# Mutating a minibinder against a phage tail protein

The target is a phage tail protein from Betaproteobacteria.

Target sequence: MSGVNSLPSERLAVAAVVAPGARAAGAGNSGWVDTALYSRLMGVISTGTLGASATVDAKWQSATDSSGTGAADIAAGQPTQIVKATGDNKQVVMNLDVNRLPDRTKRFVRLVLTVGTATSDAGAIVFGVDPRHGPASDNDATTVAQVVSN

Starting binder: DDDDDDDDLDDLTEEELEQLIIAIAYLLFGPKIGGEDNPAMMKFFAKNPDMAKRAEAIAKAIMS

Structure prediction before any mutation:
Amino acid sequence: MSGVNSLPSERLAVAAVVAPGARAAGAGNSGWVDTALYSRLMGVISTGTLGASATVDAKWQSATDSSGTGAADIAAGQPTQIVKATGDNKQVVMNLDVNRLPDRTKRFVRLVLTVGTATSDAGAIVFGVDPRHGPASDNDATTVAQVVSN
Amino acid sequence: DDDDDDDDLDDLTEEELEQLIIAIAYLLFGPKIGGEDNPAMMKFFAKNPDMAKRAEAIAKAIMS
């Protein structure tokens, strides 16, 4: 399924998703996003009810093409692991500045959402953004657990 | 300058853009992960009616 959508007259696109729902333990990958199309990606991890002792981890990966050739983790921008004790009904923001990608030959990026231990309600959206704004100084979010950037 | 649109995103601060993204994600994903009655998000929307309207419009466009 393609995860790319256009917004009317907006600078935001839904570039990829990790399908929301009851996700079994294991990795869920978004589609590969060609970062030539955007200045920035913004991933939002969303959780509902986590399973007993469950965890949710997220990371960016880069690759040389849309098929994932040479896929490698991007170490920067990994949020703190979400754990059942505090992780129900949370959102985590992951910013990726395309100009700070570690390997310029790997311009395709995806989000990997990993559920550990038990089935948990979770998903992720990757937004493509062409930002004209400066870096965020602060977040004051009631439901946002974490904002990380690469 | 009466011909400018009110929905121009170029003037959003970084924090406002992140808040908008969070709100859109909540509207799209909340029902699908059982999170439809998140009091903190409801309070945020009540305090930020312009952002709420923008997020609702964008989420509707995505889902249509």
């Amino acid at each position: 399924m393609s995860g790319v959508n256009s917004l009317p007259s907006e600078r935001l696109a839904v570039a990829a998703v990790v399908a929301p729902g009851a996700r079994a333990a294991g990795a869920g990958n978004s589609g590969w996003v060609d970062t030539a199309l955007y200045s920035r990606l913004m991933g939002v991890i969303s959780t509902g009810t986590l399973g007993a002792s469950a965890t949710v981890d997220a990371k960016w990966q880069s690759a040389t093409d849309s098929s994932g050739t040479g896929a490698a983790d991007i170490a920067a921008g990994q949020p703190t692991q979400i754990v059942k004790a505090t992780g129900d009904n949370k959102q985590v923001v992951m910013n990726l500045d395309v100009n700070r990608l570690p390997d310029r030959t790997k311009r395709f990026v995806r989000l990997v959402l990993t559920v550990g231990t038990a089935t948990s309600d979770a998903g992720a959206i990757v937004f493509g953004v062409d930002p004209r704004h400066g870096p965020a100084s602060d977040n004051d979010a009631t439901t946002v657990a974490q904002v990380v950037s690469n | 300058d009466d011909d400018d649109d009110d929905d121009d995103l170029d003037d959003l601060t970084e924090e406002e853009l992140e808040q908008l993204i969070i709100a859109i994600a909540y509207l799209l994903f909340g029902p699908k992960i059982g999170g439809e009655d998140n009091p903190a998000m409801m309070k945020f929307f009540a305090k930020n009616p312009d952002m709420a309207k923008r997020a609702e419009a964008i989420a509707k466009a995505i889902m249509s």

All structures and outcomes here are computed predictions, and none has been confirmed by experiment.

## Glu14 to Asp, Ile21 to Leu, Asn38 to Ser, Ala40 to Glu

In the binder's first helix, Glu14 formed a salt bridge with target Arg40, and Ile21 lay against target Leu12, Met42 and Phe127. Loop residue Asn38 grazed target Asn89 and Thr143, while second-helix Ala40 touched target Thr142 and Thr143.

The predicted effect was negative, so the starting binder remained the working design. In a shifted pose, Leu21 kept the same partners, but Asp14 lost the bridge and Glu40 lost target Thr143. No single mutation could be blamed.

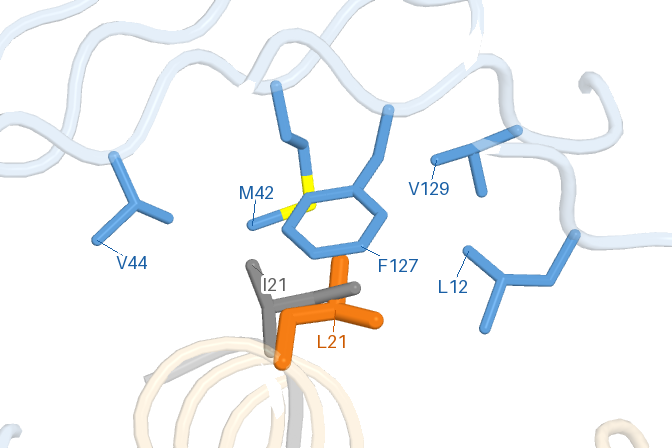
Ile21 to Leu near target Leu12, Met42 and Phe127, with the old side chain gray, the new one orange and target residues blue. The close-ups each come from a single predicted structure, whose polar contacts are dashed; the text goes by what most predictions agree on, which may be fewer bonds.

## Leu12 to Asp, Glu14 to Asp, Glu15 to Lys, Leu17 to Met

Binder Leu12, in the opening loop, had no lasting contact. In the first helix, Glu14 paired with target Arg40, Glu15 brushed the target loop around Asn139, and Leu17 rested on target Met42.

This mutant scored below the working design. Asp14 kept the salt bridge and Met17 kept its partner, but the binder moved and its Asp10 lost a bridge to target Arg132. The cause remained unclear.

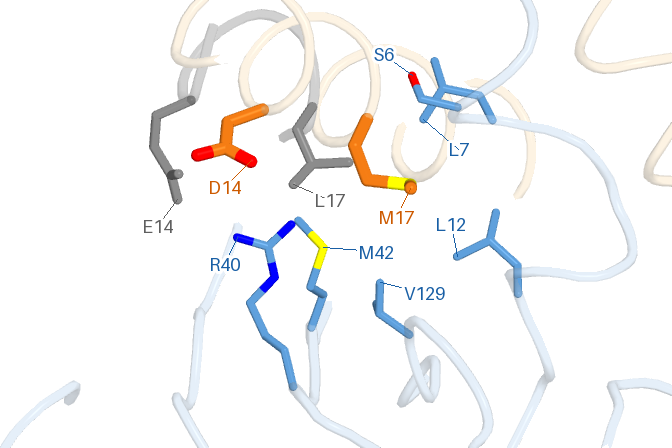
Leu17 to Met and Glu14 to Asp near target Arg40 and Met42, with the old binder overlaid on the new pose.

## Leu9 to Ile, Asp11 to Glu, Ala25 to Leu, Leu28 to Ile

In the binder's opening loop, Leu9 touched target Glu10 and Asp11 had no regular partner. First-helix Ala25 and Leu28 sat on target Val44 and Ile125, respectively.

Predicted affinity fell sharply, and the binder could not be placed reliably. Leucine may have crowded the space that alanine occupied, although the other mutations could have contributed.

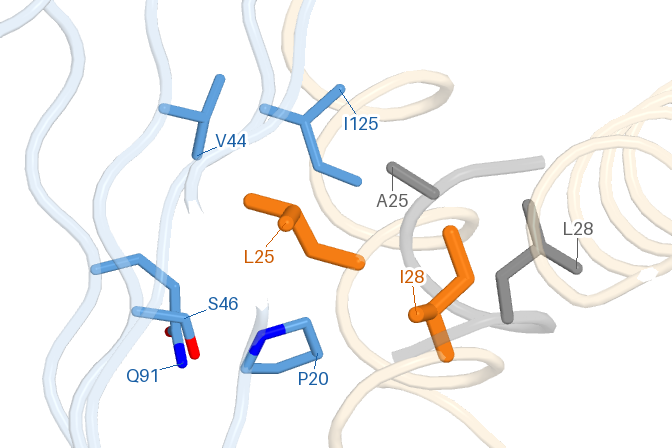
Ala25 to Leu and Leu28 to Ile near target Val44 and Ile125.

## Leu12 to His, Glu14 to Trp

Binder Leu12 lacked a stable partner, whereas Glu14 bridged to target Arg40 and touched target Pro135 and Ala136.

The modelled interaction got weaker. His12 found no partner either, and Trp14 lay against target Arg40 and Met42. Its bulk may have driven the accompanying shift, which separated binder Asp10 from target Arg132 and binder Ile58 from target Leu7.

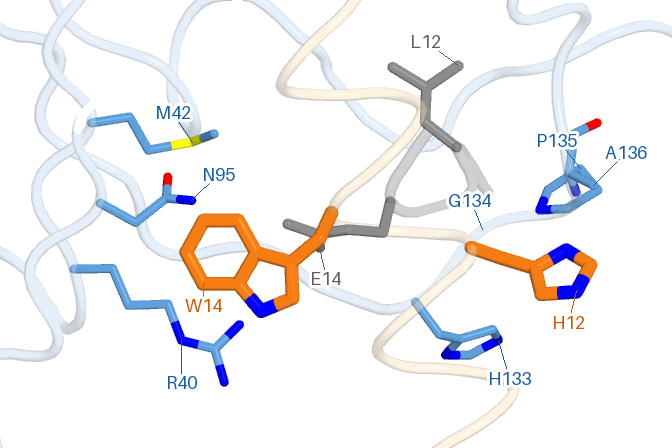
Glu14 to Trp and Leu12 to His near target Arg40, Met42 and Pro135.

## Phe29 to Glu, Ile33 to Tyr

Both positions lay toward the end of the binder's first helix. Phe29 covered target Pro20, Ser46 and Gly123 through Ile125, and Ile33 met target Pro20, Ser46 through Gly48, Asp121 and Ala122.

The pair was predicted to be strongly deleterious, leaving no dependable pose. Burying glutamate on a largely nonpolar surface was probably costly, and tyrosine may have been too large next door.

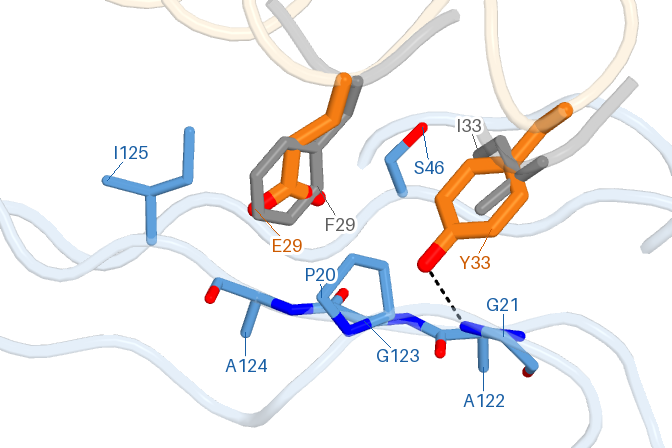
Ile33 to Tyr and Phe29 to Glu near target Pro20, Ser46 and Ile125.

## Ile21 to Leu, Ala25 to Thr, Gly35 to Met, Arg54 to Lys

Binder Ile21 touched target Leu12, Met42 and Phe127, and Ala25 touched target Val44. Loop residue Gly35 only skimmed target Asn89, and third-helix Arg54 had no consistent contact.

Predicted affinity rose, and all four mutations entered the working design. In an adjusted pose, Thr25 added target Ile125 and Met35 reached target Gly48 and Asn89. Leu21 kept its partners, and Lys54 had none. The extra packing at 25 and 35 plausibly helped, but neither was tested alone.

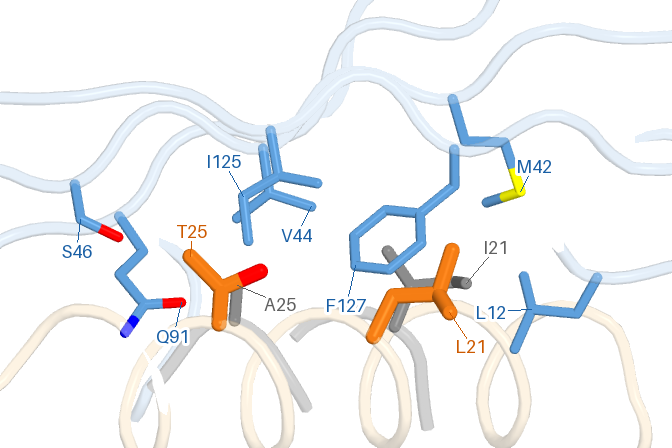
Ile21 to Leu and Ala25 to Thr near target Met42, Val44, Ile125 and Phe127.

## Leu9 to Ile, Ile33 to Leu

Binder Leu9 now touched target Leu12, while Ile33 lay among target Pro20, Ser46, Thr47, Asp121 and Ala122.

The mutant scored above the working design and replaced it. The pose shifted, Ile9 met target Arg11, and Leu33 exchanged target Thr47 for Gly21. Moving a side-chain branch preserves hydrophobicity while changing shape, which may have improved the fit at either site.

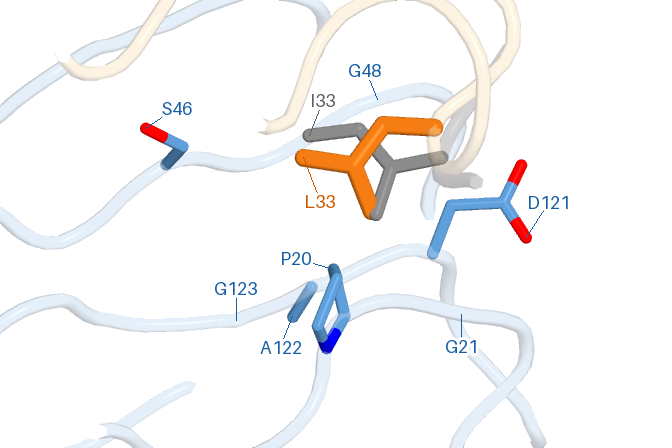
Ile33 to Leu near target Pro20, Gly21, Ser46 and Ala122.

## Asp7 to Leu, Tyr26 to Glu, Leu28 to Lys, Asn38 to Glu

Asp7, in the binder's opening loop, touched target Pro8, and Leu28 rested on target Ile125. First-helix Tyr26 and loop residue Asn38 made glancing contacts with target Gln91 and Asn89, respectively.

The predicted effect was strongly negative, and no credible pose emerged. Putting charged lysine against target Ile125 was one plausible cause among the four mutations.

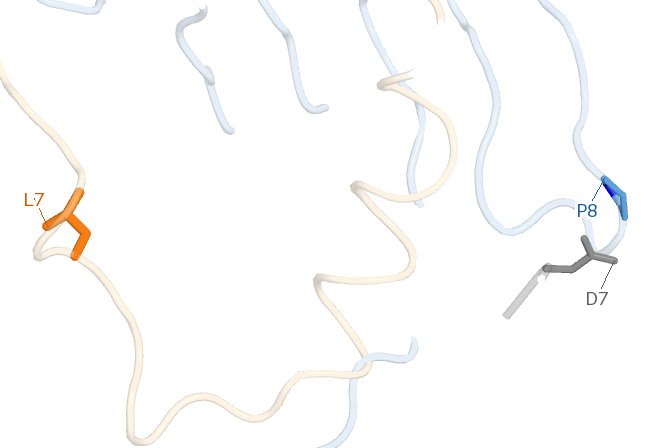
Asp7 to Leu near target Pro8, with the mutant overlaid on the earlier pose.

## Leu21 to Ile, Thr25 to Met

Binder Leu21 sat on target Leu12, Met42 and Phe127. One helical turn along, Thr25 met target Val44 and Ile125.

The modelled interaction became much weaker. Ile21 added target Val44, and Met25 spread onto target Ile45, Ser46 and Ala124, yet the binder shifted and its Leu33 lost target Gly21. Since the starting binder had accommodated Ile21, crowding by methionine seemed likelier. More contacts did not mean a better fit.

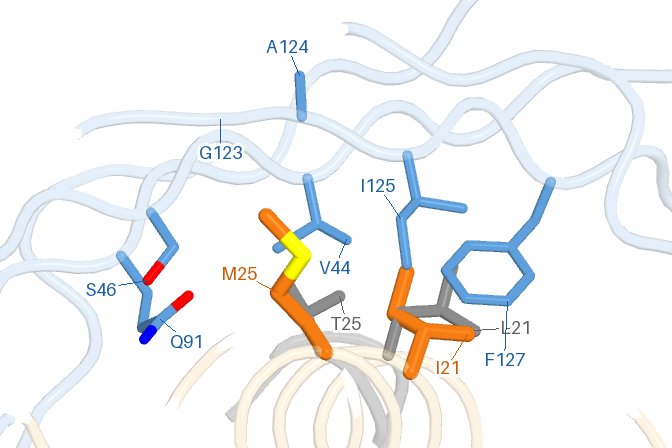
Thr25 to Met and Leu21 to Ile near target Val44, Ser46, Ile125 and Phe127.

## Glu14 to Gln, Thr25 to Ile, Lys32 to Tyr, Leu33 to Thr

Along the binder's first helix, Glu14 paired with target Arg40, Thr25 touched target Val44 and Ile125, and Lys32 and Leu33 both met target Pro20.

This combination scored far below the working design. Gln14 hydrogen-bonded to target Arg40 and Asn95, and Tyr32 kept its partner. Ile25 widened its contacts, while Thr33 moved to target Thr47 and Gly48, and binder Leu28 lost target Ile125. Extra bulk at 25 and reduced coverage at 33 may both have hurt.

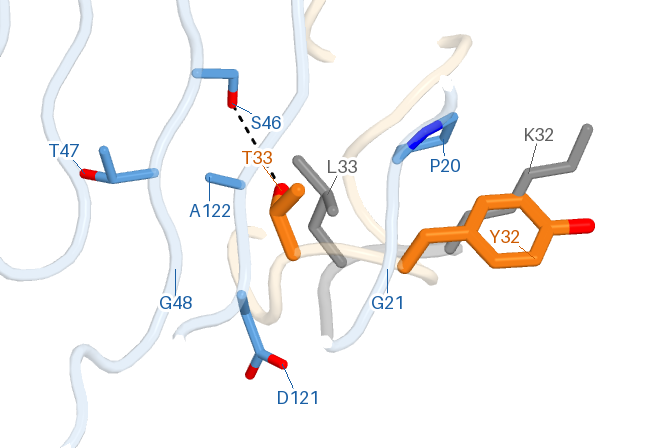
Leu33 to Thr and Lys32 to Tyr near target Pro20, Thr47 and Gly48.

## Leu21 to Gly, Leu33 to Gln

Binder Leu21 covered target Leu12, Met42 and Phe127, while Leu33 contacted target Pro20, Gly21, Ser46, Asp121 and Ala122.

Predicted affinity fell. In the altered pose, the new glycine hardly reached the target, and Gln33 left target Pro20 while hydrogen-bonding to target Ser46 and Asp121. Those bonds apparently could not repay the lost hydrophobic packing, and glycine also tends to destabilize helices.

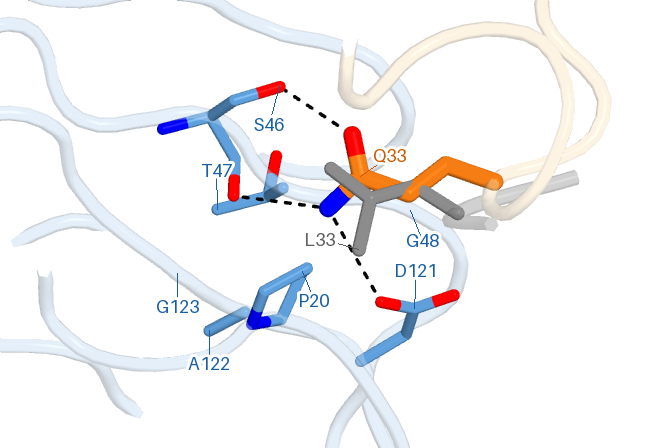
Leu33 to Gln near target Pro20, Ser46 and Asp121.

## Glu18 to His, Ile22 to Asp

These first-helix binder residues both touched target Val93, and Ile22 also met target Gln91.

The mutations were predicted to be deleterious. The binder shifted, with His18 adding target Met42 and a hydrogen bond to target Asn95. Asp22 made a backbone hydrogen bond with target Gln91 but lost Val93, suggesting that a charged group was a poor replacement beside valine.

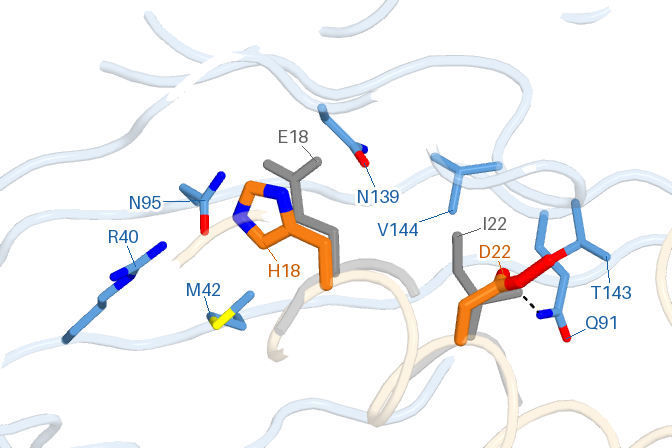
Glu18 to His and Ile22 to Asp near target Met42, Gln91 and Asn95.

## Glu14 to Lys

Binder Glu14 still formed its salt bridge with target Arg40.

Reversing the charge was predicted to be neutral, and the working design kept glutamate. Lys14 only brushed target Asn95. The bridge therefore seemed dispensable, so its loss alone was unlikely to explain earlier declines involving this position.

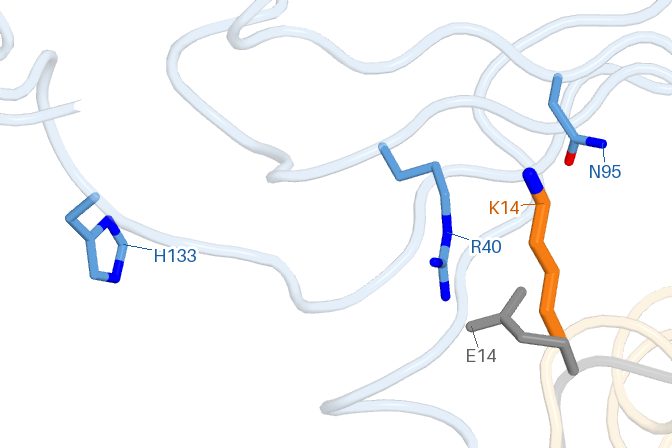
Glu14 to Lys near target Arg40, Asn95 and His133.

## Asp10 to Arg

Asp10, in the binder's opening loop, formed salt bridges with target Arg11 and Arg132.

The mutant scored about level with the working design and was not kept. Arg10 lost both bridges but still lay against target Arg132. Water competes for exposed charges, which may explain why these pairs mattered little.

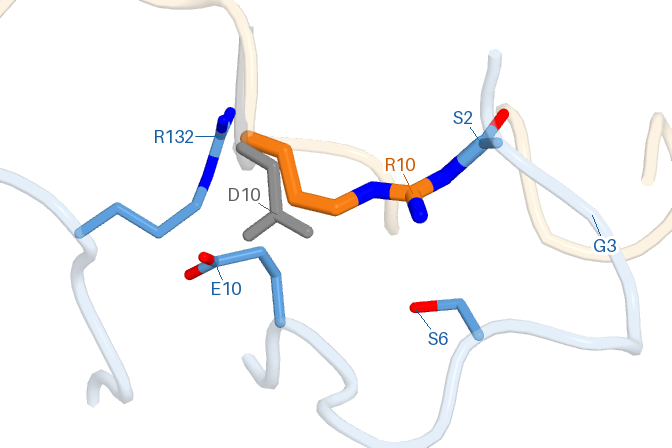
Asp10 to Arg near target Glu10 and Arg132, with the old binder overlaid on the new pose.

## Lys43 to Ala, Ala61 to Met

Neither Lys43 in the binder's second helix nor Ala61 in its third had a persistent target contact.

The predicted effect was positive, and both were carried forward. Ala43 remained without a partner, and Met61 lightly touched target Ser6 and Leu7. Elsewhere, binder Glu14 gained target Ala136, and Glu18 gained target Met42 and Asn139. These modest changes did not clearly explain the gain.

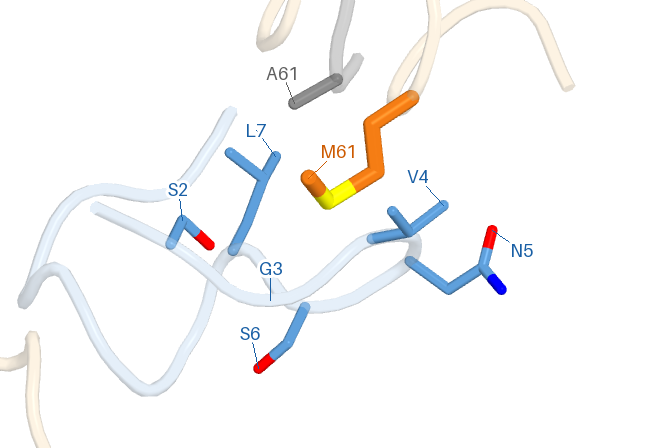
Ala61 to Met near target Asn5, Ser6 and Leu7.

## Asn38 to Tyr

Asn38, in the loop after the binder's first helix, lay against target Asn89 and hydrogen-bonded to it.

The modelled interaction got stronger, and tyrosine joined the working design. Tyr38 packed against target Asn89 and Gln91 and hydrogen-bonded to Gln91 and the backbone of target Thr143. Binder Asp37 and Phe44 also gained contacts. A long aromatic side chain with a polar tip probably suited this polar edge by linking neighboring target segments.

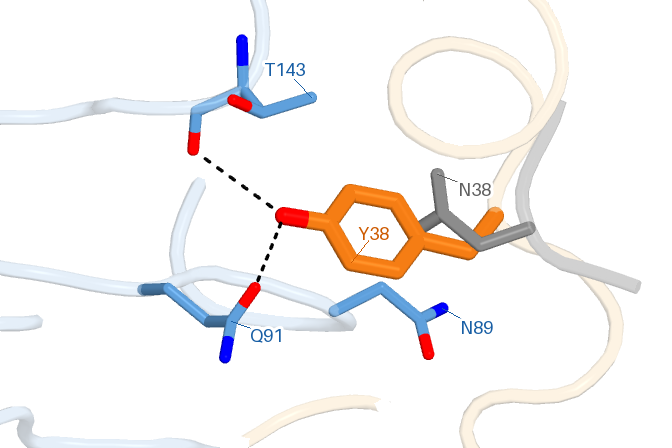
Asn38 to Tyr near target Asn89, Gln91 and Thr143.

## The final design and what the target favors

The Tyr38 mutant was the best overall, scoring far above the starting binder with a confidently predicted interface.

Final binder: DDDDDDDDIDDLTEEELEQLLIAITYLLFGPKLGMEDYPAMMAFFAKNPDMAKKAEAIAKMIMS

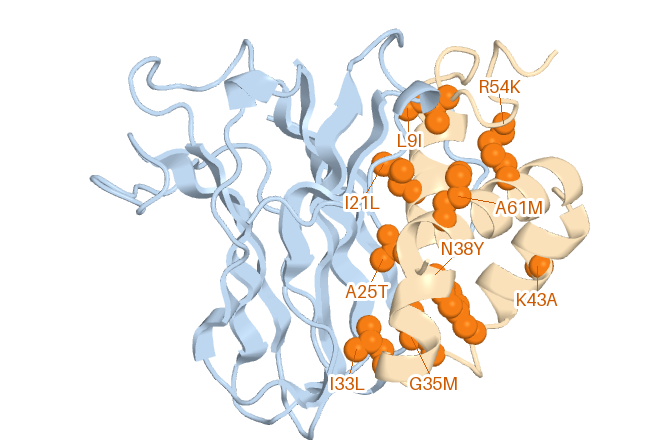
The whole final complex, with the target pale blue, the binder pale orange and side chains that differ from the start as orange spheres.

The predictions favored a largely hydrophobic first helix lying across the target's strands. Binder Leu17, Leu21 and Ile24 covered the patch around target Met42 and Phe127, and Ile22 covered target Val93. Leu28 and Phe29 met target Ile125, while Phe29 and Leu33 shared target Pro20. Position 25 appeared to need something small, such as threonine, since leucine, isoleucine and methionine each appeared only in mutants with large predicted losses.

At the edges, tyrosine at binder position 38 was the only predicted gain traced to a single mutation. Methionines at 35 and 61 arrived in favorable combinations, while the salt bridges from 10 and 14 each seemed optional. Although these mutations were tested in groups, the predictions argued against charges at 22, 28 or 29, glycine at 21, and polar or oversized side chains at 33.